Researcher: The target is dTDP-4-dehydrorhamnose 3,5-epimerase from a Flavobacteriales bacterium.

Target sequence: MRVEKTDFRDLLVLRPDVYPDDRGYFLETFNAETFRSATGLELDFVQDNESGSAKNVIRGMHFQVPPCGQSKLVRVSNGRVLDVVIDLRTNEPTFGQHFKIELDARLKDMLFIPEGFAHGFAALEDNTVFNYKCTNFFSKTHERALRFDDPAFEIDWGITHPVVSDKDQNAQLFAEFNSPF

Starting minibinder sequence: GMTKEQRKEVKKLLVEIMEAMLKIRRILRKHASKGVAARFTKILNEFHKLKKEIVEEIDAEDAAE

Predicted complex (target, then binder):
Amino acid sequence: MRVEKTDFRDLLVLRPDVYPDDRGYFLETFNAETFRSATGLELDFVQDNESGSAKNVIRGMHFQVPPCGQSKLVRVSNGRVLDVVIDLRTNEPTFGQHFKIELDARLKDMLFIPEGFAHGFAALEDNTVFNYKCTNFFSKTHERALRFDDPAFEIDWGITHPVVSDKDQNAQLFAEFNSPF
Amino acid sequence: GMTKEQRKEVKKLLVEIMEAMLKIRRILRKHASKGVAARFTKILNEFHKLKKEIVEEIDAEDAAE
């Protein structure tokens, strides 16, 4: 497993080892020993989620607040996404800035997102299957969202007519938000 | 202390200031030198922290009434 640092502290791009043969391929999408050895992080992932999305669906920007904060390990098992995170950690020089990366199921790249980021993605293909592991359980009372198209974030989604849930479309603006991180 | 009406007004004005600062930052990031844009971003981030502290004090007063 290869680890690539970003300009955002502890936000990591992970490139797993893939083993091809005449029948197809094998990879470990998660191995706790490999993850700790490669990243140096001591984390327990306790919940795994999957979503399927049509092209041009945008989901986000989601996070949970303390004490139910989540780190996430995200990947795409079919299709492609533009994955976007916003740093909500108030003491970081990157506070309020976004990082984006295309995750493609064929390339197998993954993103580790530490607690304190809002997370969203745009599905770039039909039948996009997005998978992620969380370090804390879903908590309805601790979930929060920020508006995916808030000009403050300067996110270029590249989608003219996004499909977005009513809940995500009514999320708060960054100016109204007070970060707990 | 502040009245309930004053607490509501302060919260509203803090959001308006934040909105204005975010608009300025967006323009500066595109058109100003990196040093000017970075310095403004630092000030904006410090204002966010102060805004949070003020709102927390207001929320504590509201909860006590």

All the structures and binding effects we discuss are computed, and none is measured.

The first design makes the binder swaps R26Y, N45E and K52N. What happens?

Modeller: In the starting binder, R26 on helix 1 rests against target P151 and E154. On helix 2, N45 touches target F95, while K52 lies against target N178 and S179, hydrogen-bonding to the latter's backbone. The design is predicted to bind far worse, with no reliable placement on the target. A charged glutamate may suit the aromatic F95 poorly, but any of the swaps could be responsible.

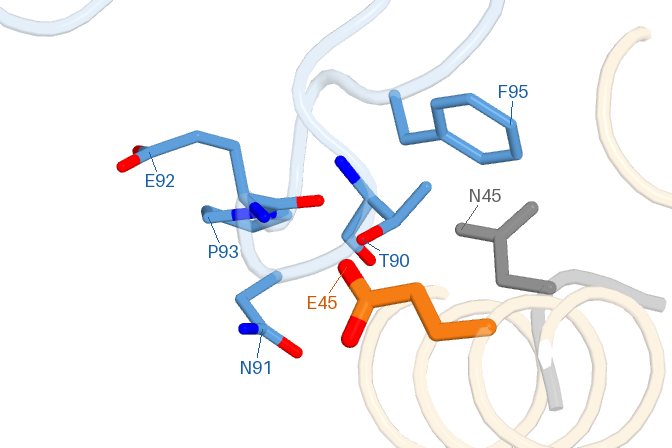
Binder swap N45E near target T90, N91, E92, P93 and F95, with the old side chain gray, the new one orange and target residues blue. Only one of the repeated predictions is pictured each time, with dashes for its possible hydrogen bonds; only those that persist from model to model count as bonds in the text.

Researcher: Back on the starting binder, what about R26E, K30M and K49M?

Modeller: R26 touches target P151 and E154, K30 grazes that same glutamate, and K49 meets target T90 and hydrogen-bonds to target N91. Predicted binding is far worse, and the new contacts are uncertain. Removing positive charges and adding a negative one beside target E154 may create repulsion.

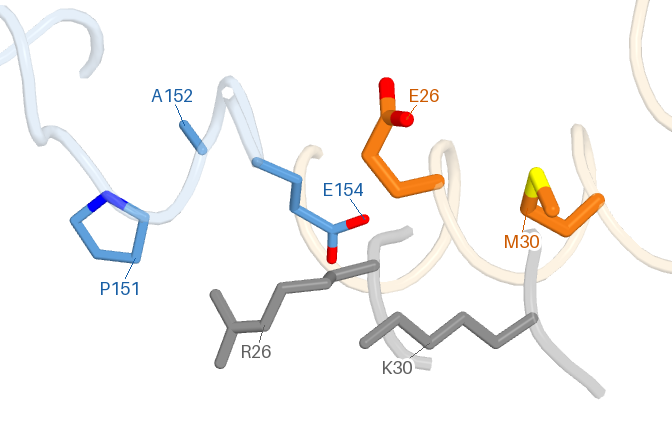
Binder swaps R26E and K30M beside target P151, A152 and E154.

Researcher: How do L22K, N45S and K52G fare?

Modeller: L22 nestles among target A152, F174 and A175, N45 meets target F95, and K52 meets target N178 and S179. This design is also predicted to bind much worse and finds no convincing position. Lysine would put a charge in a nonpolar patch, and glycine may loosen helix 2, though their effects can't be separated.

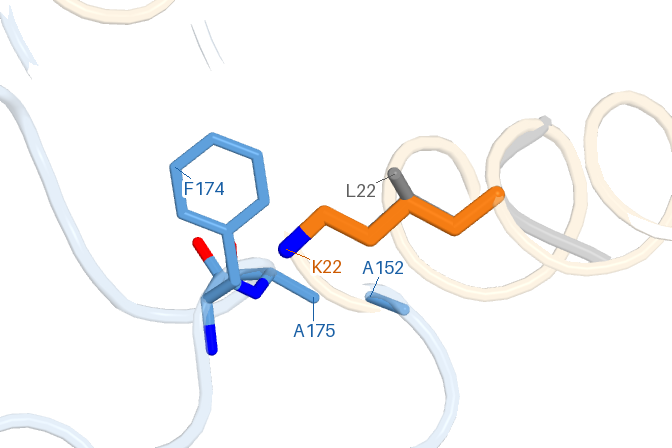
Binder swap L22K, overlaid on the earlier pose, with target A152, F174 and A175.

Researcher: And R25P, R26K and R29K, all on helix 1?

Modeller: R25 hydrogen-bonds to the backbone of target A152, R26 touches target P151 and E154, and R29 forms a salt bridge with that glutamate. The prediction is far worse binding, without a dependable complex. Proline is a plausible culprit, since it disrupts helices and cannot donate a hydrogen bond.

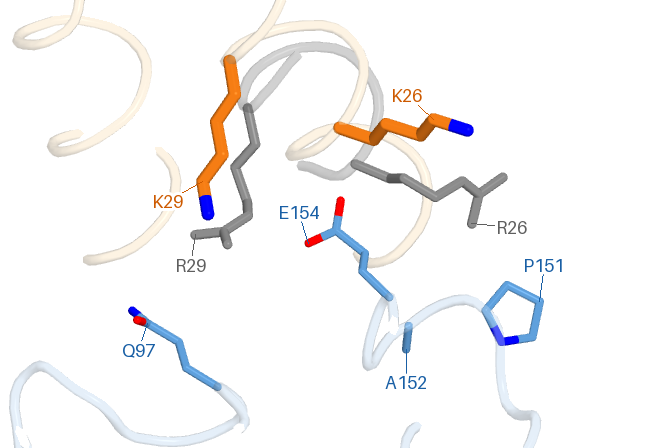
Binder swaps R26K and R29K, overlaid on the earlier pose, with target Q97, P151, A152 and E154.

Researcher: What comes of L22A, R26E and N45K?

Modeller: L22 sits against target A152, F174 and A175, R26 against target P151 and E154, and N45 against target F95. The design is predicted to bind far worse than the start, and its placement is unclear. Alanine may underfill the leucine's patch, while glutamate may repel target E154.

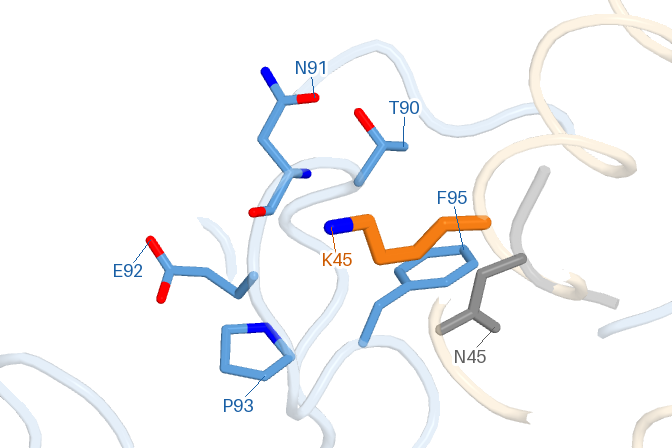
Binder swap N45K near target T90, N91, E92, P93 and F95.

Researcher: What about V15I, N45I and K52V?

Modeller: V15 on helix 1 touches target A175 and E176, N45 touches target F95, and K52 contacts target N178 and S179. This combination is predicted to bind better and becomes the best design so far.

Both isoleucines keep the old partners, while V52 keeps only target N178. Elsewhere, binder R25 gains a hydrogen bond to the backbone of target F95, binder L44 settles against that residue, and binder H48 against target S179. More nonpolar surface around target F95 probably helps, but no single swap can take the credit.

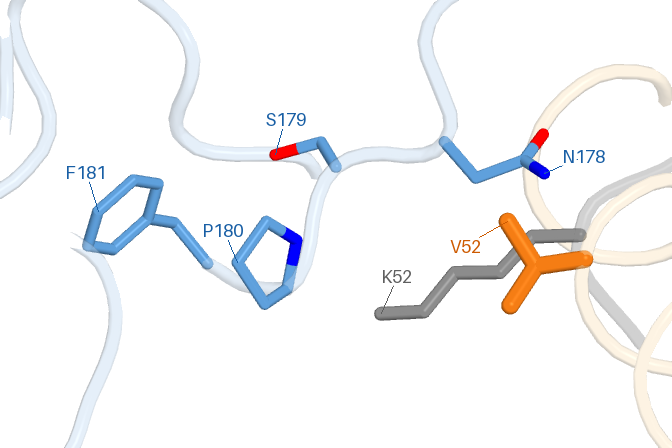
Binder swap K52V beside target N178, S179, P180 and F181.

Researcher: With those swaps carried forward, what does R29Q do?

Modeller: R29 lies against target Q97 and pairs with the charge of target E154. Predicted binding is about the same, so the swap isn't kept. Q29 only brushes target Q97, but binder R26 picks up a salt bridge to target E154, which may compensate.

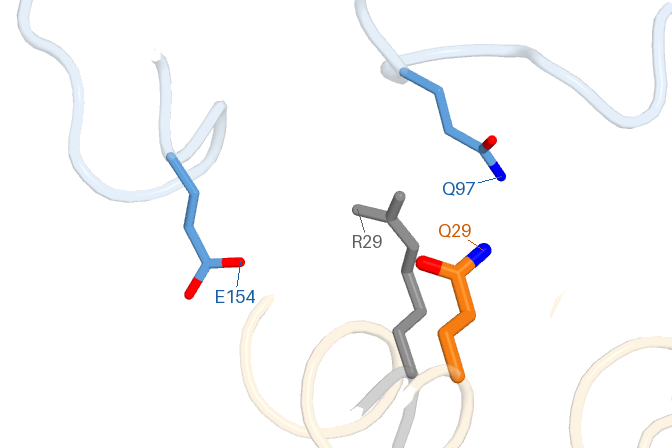
Binder swap R29Q with target Q97 and E154.

Researcher: And R25V alone?

Modeller: In the best design so far, R25 hydrogen-bonds to the backbone of target F95 and G96. With valine, the design is predicted to bind far worse. V25 makes no lasting contact, and binder L22 and K51 lose interactions with target A175, despite some new contacts elsewhere. Arginine's reach and hydrogen-bond donors seem to help seat the whole binder.

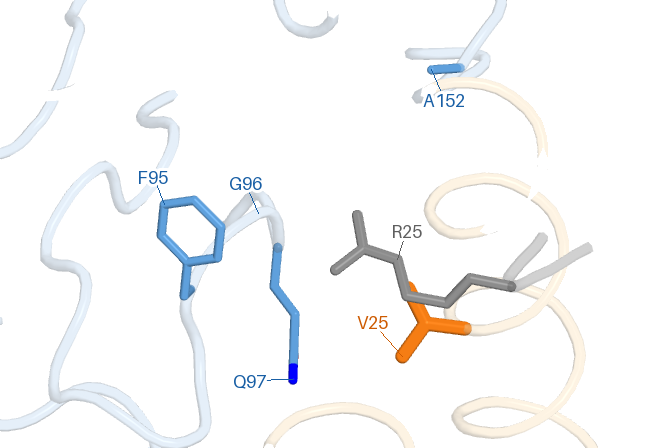
Binder swap R25V with target F95, G96, Q97 and A152.

Researcher: How about E19L, R29A and I45M?

Modeller: E19 on helix 1 touches target A175, R29 contacts target Q97 and E154, and I45 rests on target F95. This design is predicted to bind worse. L19 keeps its partner, A29 loses contact as binder R26 takes over the salt bridge, and M45 spreads across target N91, E92, P93 and F95. Broader contact is evidently no guarantee of improvement, and the contacts don't reveal which swap hurts.

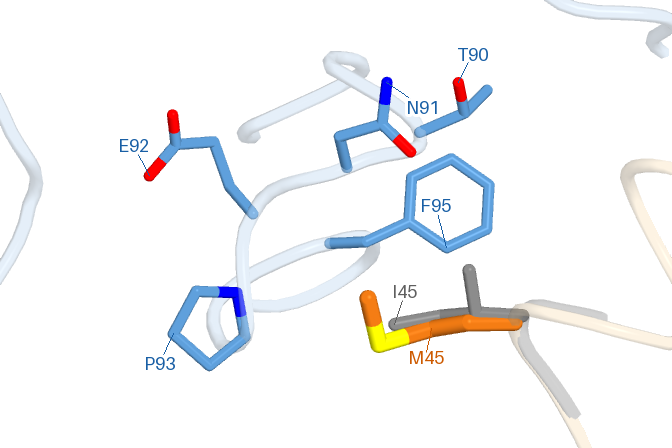
Binder swap I45M near target T90, N91, E92, P93 and F95.

Researcher: What does R26K do by itself?

Modeller: R26 leans on target E154. Predicted binding is essentially unchanged, so arginine stays. K26 keeps that contact and adds a hydrogen bond to the backbone of target P151. Either long, positive side chain appears acceptable here.

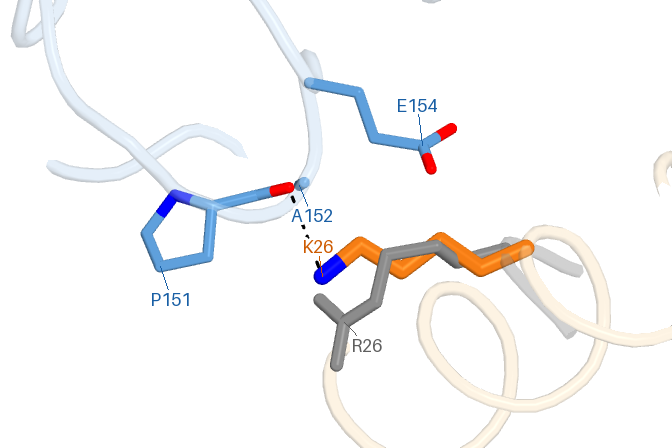
Binder swap R26K beside target P151, A152 and E154.

Researcher: What happens with I15V, E19K and L22F?

Modeller: All three original residues touch target A175, with I15 also reaching target E176, and L22 target A152 and F174. The design is predicted to bind much worse than the best design so far. The new residues keep the same partners, so the contacts don't explain the drop. Phenylalanine might fit the leucine's space poorly, but that is conjecture.

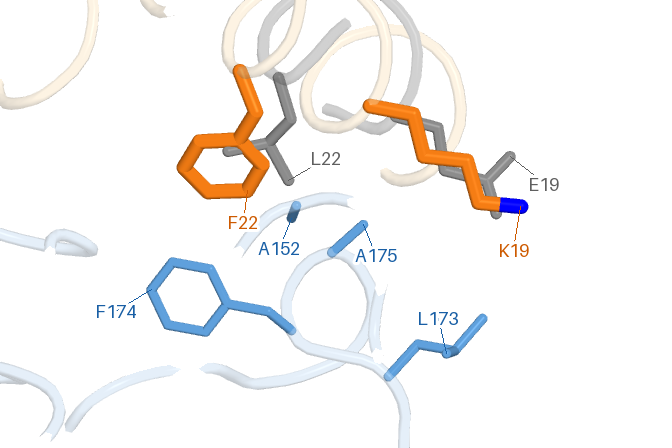
Binder swaps L22F and E19K with target A152, L173, F174 and A175.

Researcher: And R25K, K30E and I45T?

Modeller: R25 bonds to the backbone of target F95 and G96, K30 has a salt bridge to target E154, and I45 covers target F95. Far worse binding is predicted, with no trustworthy arrangement of the complex. Lysine may not reproduce arginine's hydrogen bonds, glutamate may repel target E154, and threonine offers less nonpolar surface.

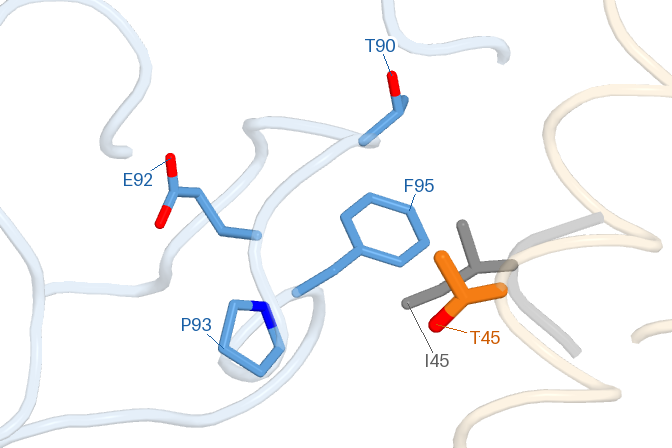
Binder swap I45T near target T90, E92, P93 and F95.

Researcher: How do R26K, L44Y and H48Q turn out?

Modeller: R26 touches target E154, and L44 touches target F95. H48 spans target F95, N178 and S179, hydrogen-bonding to the serine's backbone. Together the swaps are predicted to make binding far worse.

K26 forms a salt bridge with target E154, and Y44 still meets target F95. Q48 bonds to the backbone of target F177 and S179 but leaves the ring of F95, and binder I15, L22 and K49 lose some packing. Since R26K alone changes little, the helix 2 swaps are the likelier cause, perhaps by spoiling the fit around that ring.

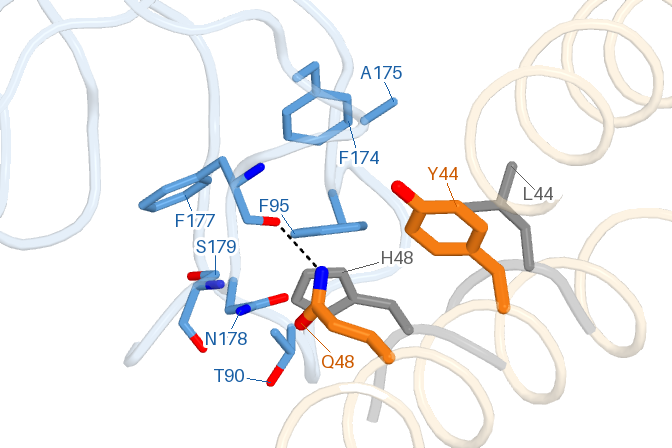
Binder swaps H48Q and L44Y with target residues including F95, F177, N178 and S179.

Researcher: What about K51L on helix 2?

Modeller: K51 hydrogen-bonds to target N178 and to the backbone of target A175 and F177. With this swap alone, the design is predicted to bind far worse, and it has no reliable docked position. Leucine cannot donate side-chain hydrogen bonds, which suggests that the lysine's amino group is an anchor.

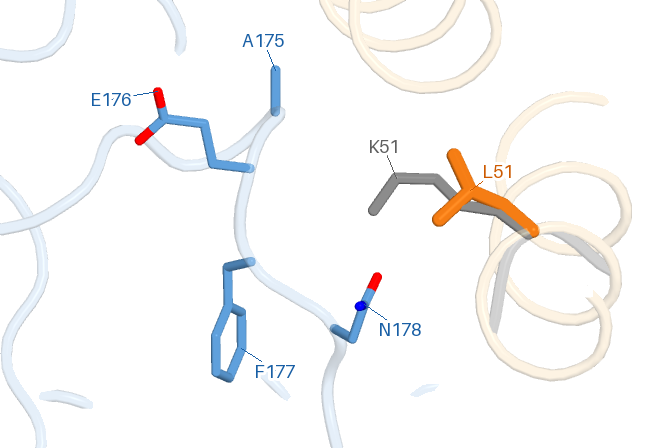
Binder swap K51L, overlaid on the earlier pose, with target A175, E176, F177 and N178.

Researcher: And V55T, a turn farther along?

Modeller: V55 only grazes target N178. The design is predicted to bind better and becomes the best design so far. T55 also just brushes that residue, so the contacts don't explain the gain. A similarly sized side chain with a hydroxyl may suit this polar edge.

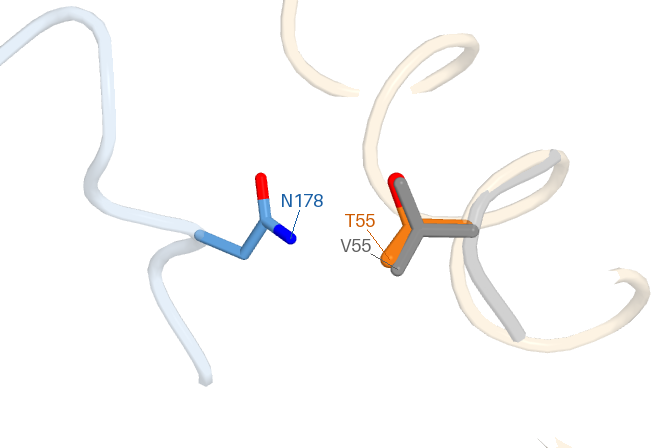
Binder swap V55T beside target N178.

Researcher: Keeping T55, what does E56D do?

Modeller: E56 on helix 2 has no persistent contact with the target. The design is predicted to bind about as well, and the swap is left behind. D56 stays clear of the target too, which probably explains the lack of effect, although binder T55 gains a hydrogen bond to target N178.

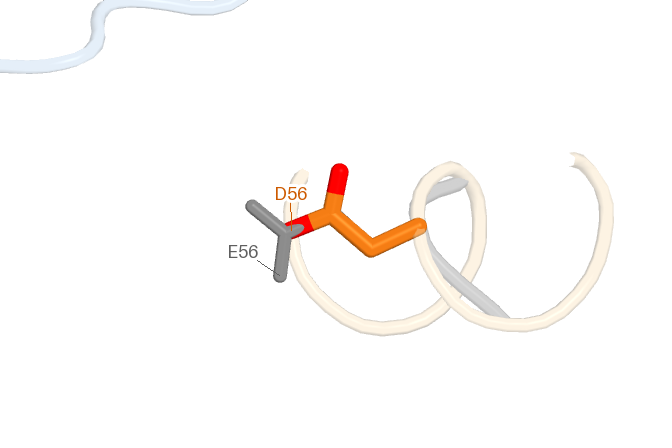
Binder swap E56D, with no target residue close enough to be drawn.

Researcher: What comes of E19A, R26N and R29Q?

Modeller: E19 now only skims target A175, R26 touches target P151 and E154, and R29 meets target Q97 and forms a salt bridge with target E154. Better binding is predicted, making this the best design so far.

A19 and Q29 make only glancing contact, while N26 touches target E154 and hydrogen-bonds to the backbone of target A152. That bond may help, with binder K30 still supplying a salt bridge, but the gain belongs to the swaps as a group.

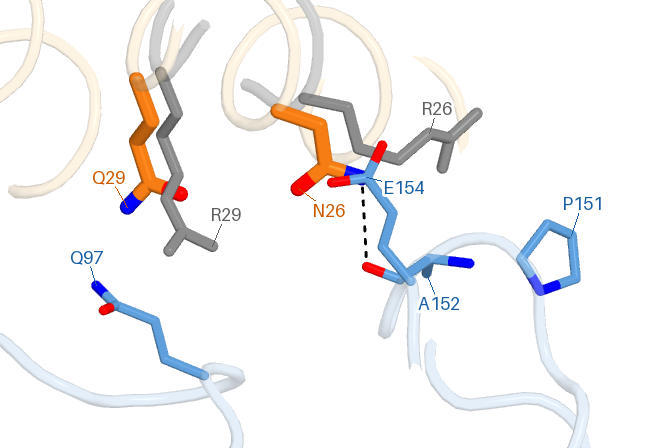
Binder swaps R26N and R29Q with target Q97, P151, A152 and E154.

Researcher: Building on that, how do K30V, K49A and K51F fare?

Modeller: K30 pairs with target E154, K49 touches target T90 and bonds to target N91, and K51 bonds to target A175, F177 and N178. The design is predicted to bind far worse, with no credible placement. None of the new side chains can make those polar interactions. Judging from K51L, losing K51 could be enough.

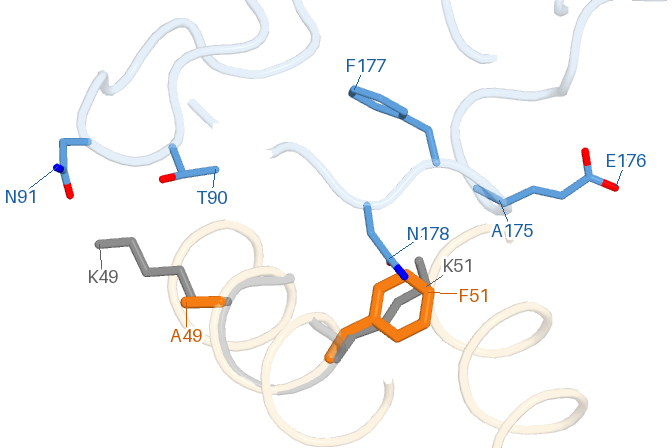
Binder swaps K51F and K49A, overlaid on the earlier pose, with target T90, N91, A175, E176, F177 and N178.

Researcher: Which design is best overall?

Modeller: It carries V15I, E19A, R26N, R29Q, N45I, K52V and V55T. It is predicted to bind far better than the start, with a confidently modelled interface.

Final sequence: GMTKEQRKEVKKLLIEIMAAMLKIRNILQKHASKGVAARFTKILIEFHKLKVEITEEIDAEDAAE

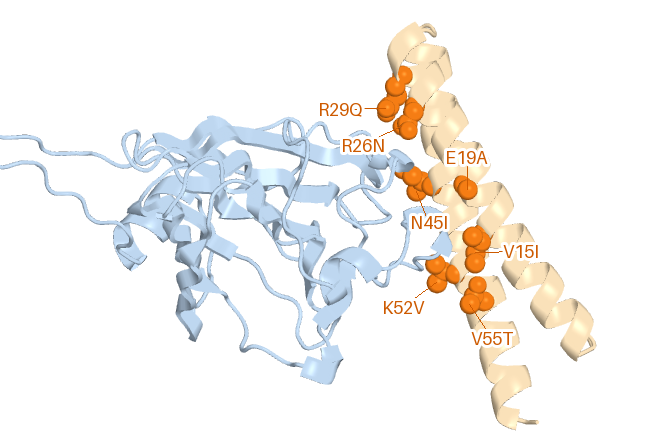
The whole final complex, with the target pale blue, the binder pale orange and side chains that differ from the start as orange spheres.

Researcher: What does this target want from a binder?

Modeller: The predictions favor long hydrogen-bond donors that reach the target's backbone: binder R25 for target F95 and G96, and binder K51 for target A175 and F177. Single swaps support both, so avoid nonpolar replacements there.

The evidence on packing comes from combined swaps and is less certain. It favors aliphatic side chains at binder I15 and L22, which join M18 around target A175, and at binder L44 and I45 against target F95. Binder H48 links that ring to target N178 and S179, with binder V52 alongside. Designs that shrink, enlarge or charge binder position 22 all fare poorly.

At the edges, the predictions favor keeping binder K30 near target E154 and binder K49 near target N91, with a small polar threonine at binder position 55. Neutral amides serve at binder positions 26 and 29, while acidic side chains facing target E154 are best avoided.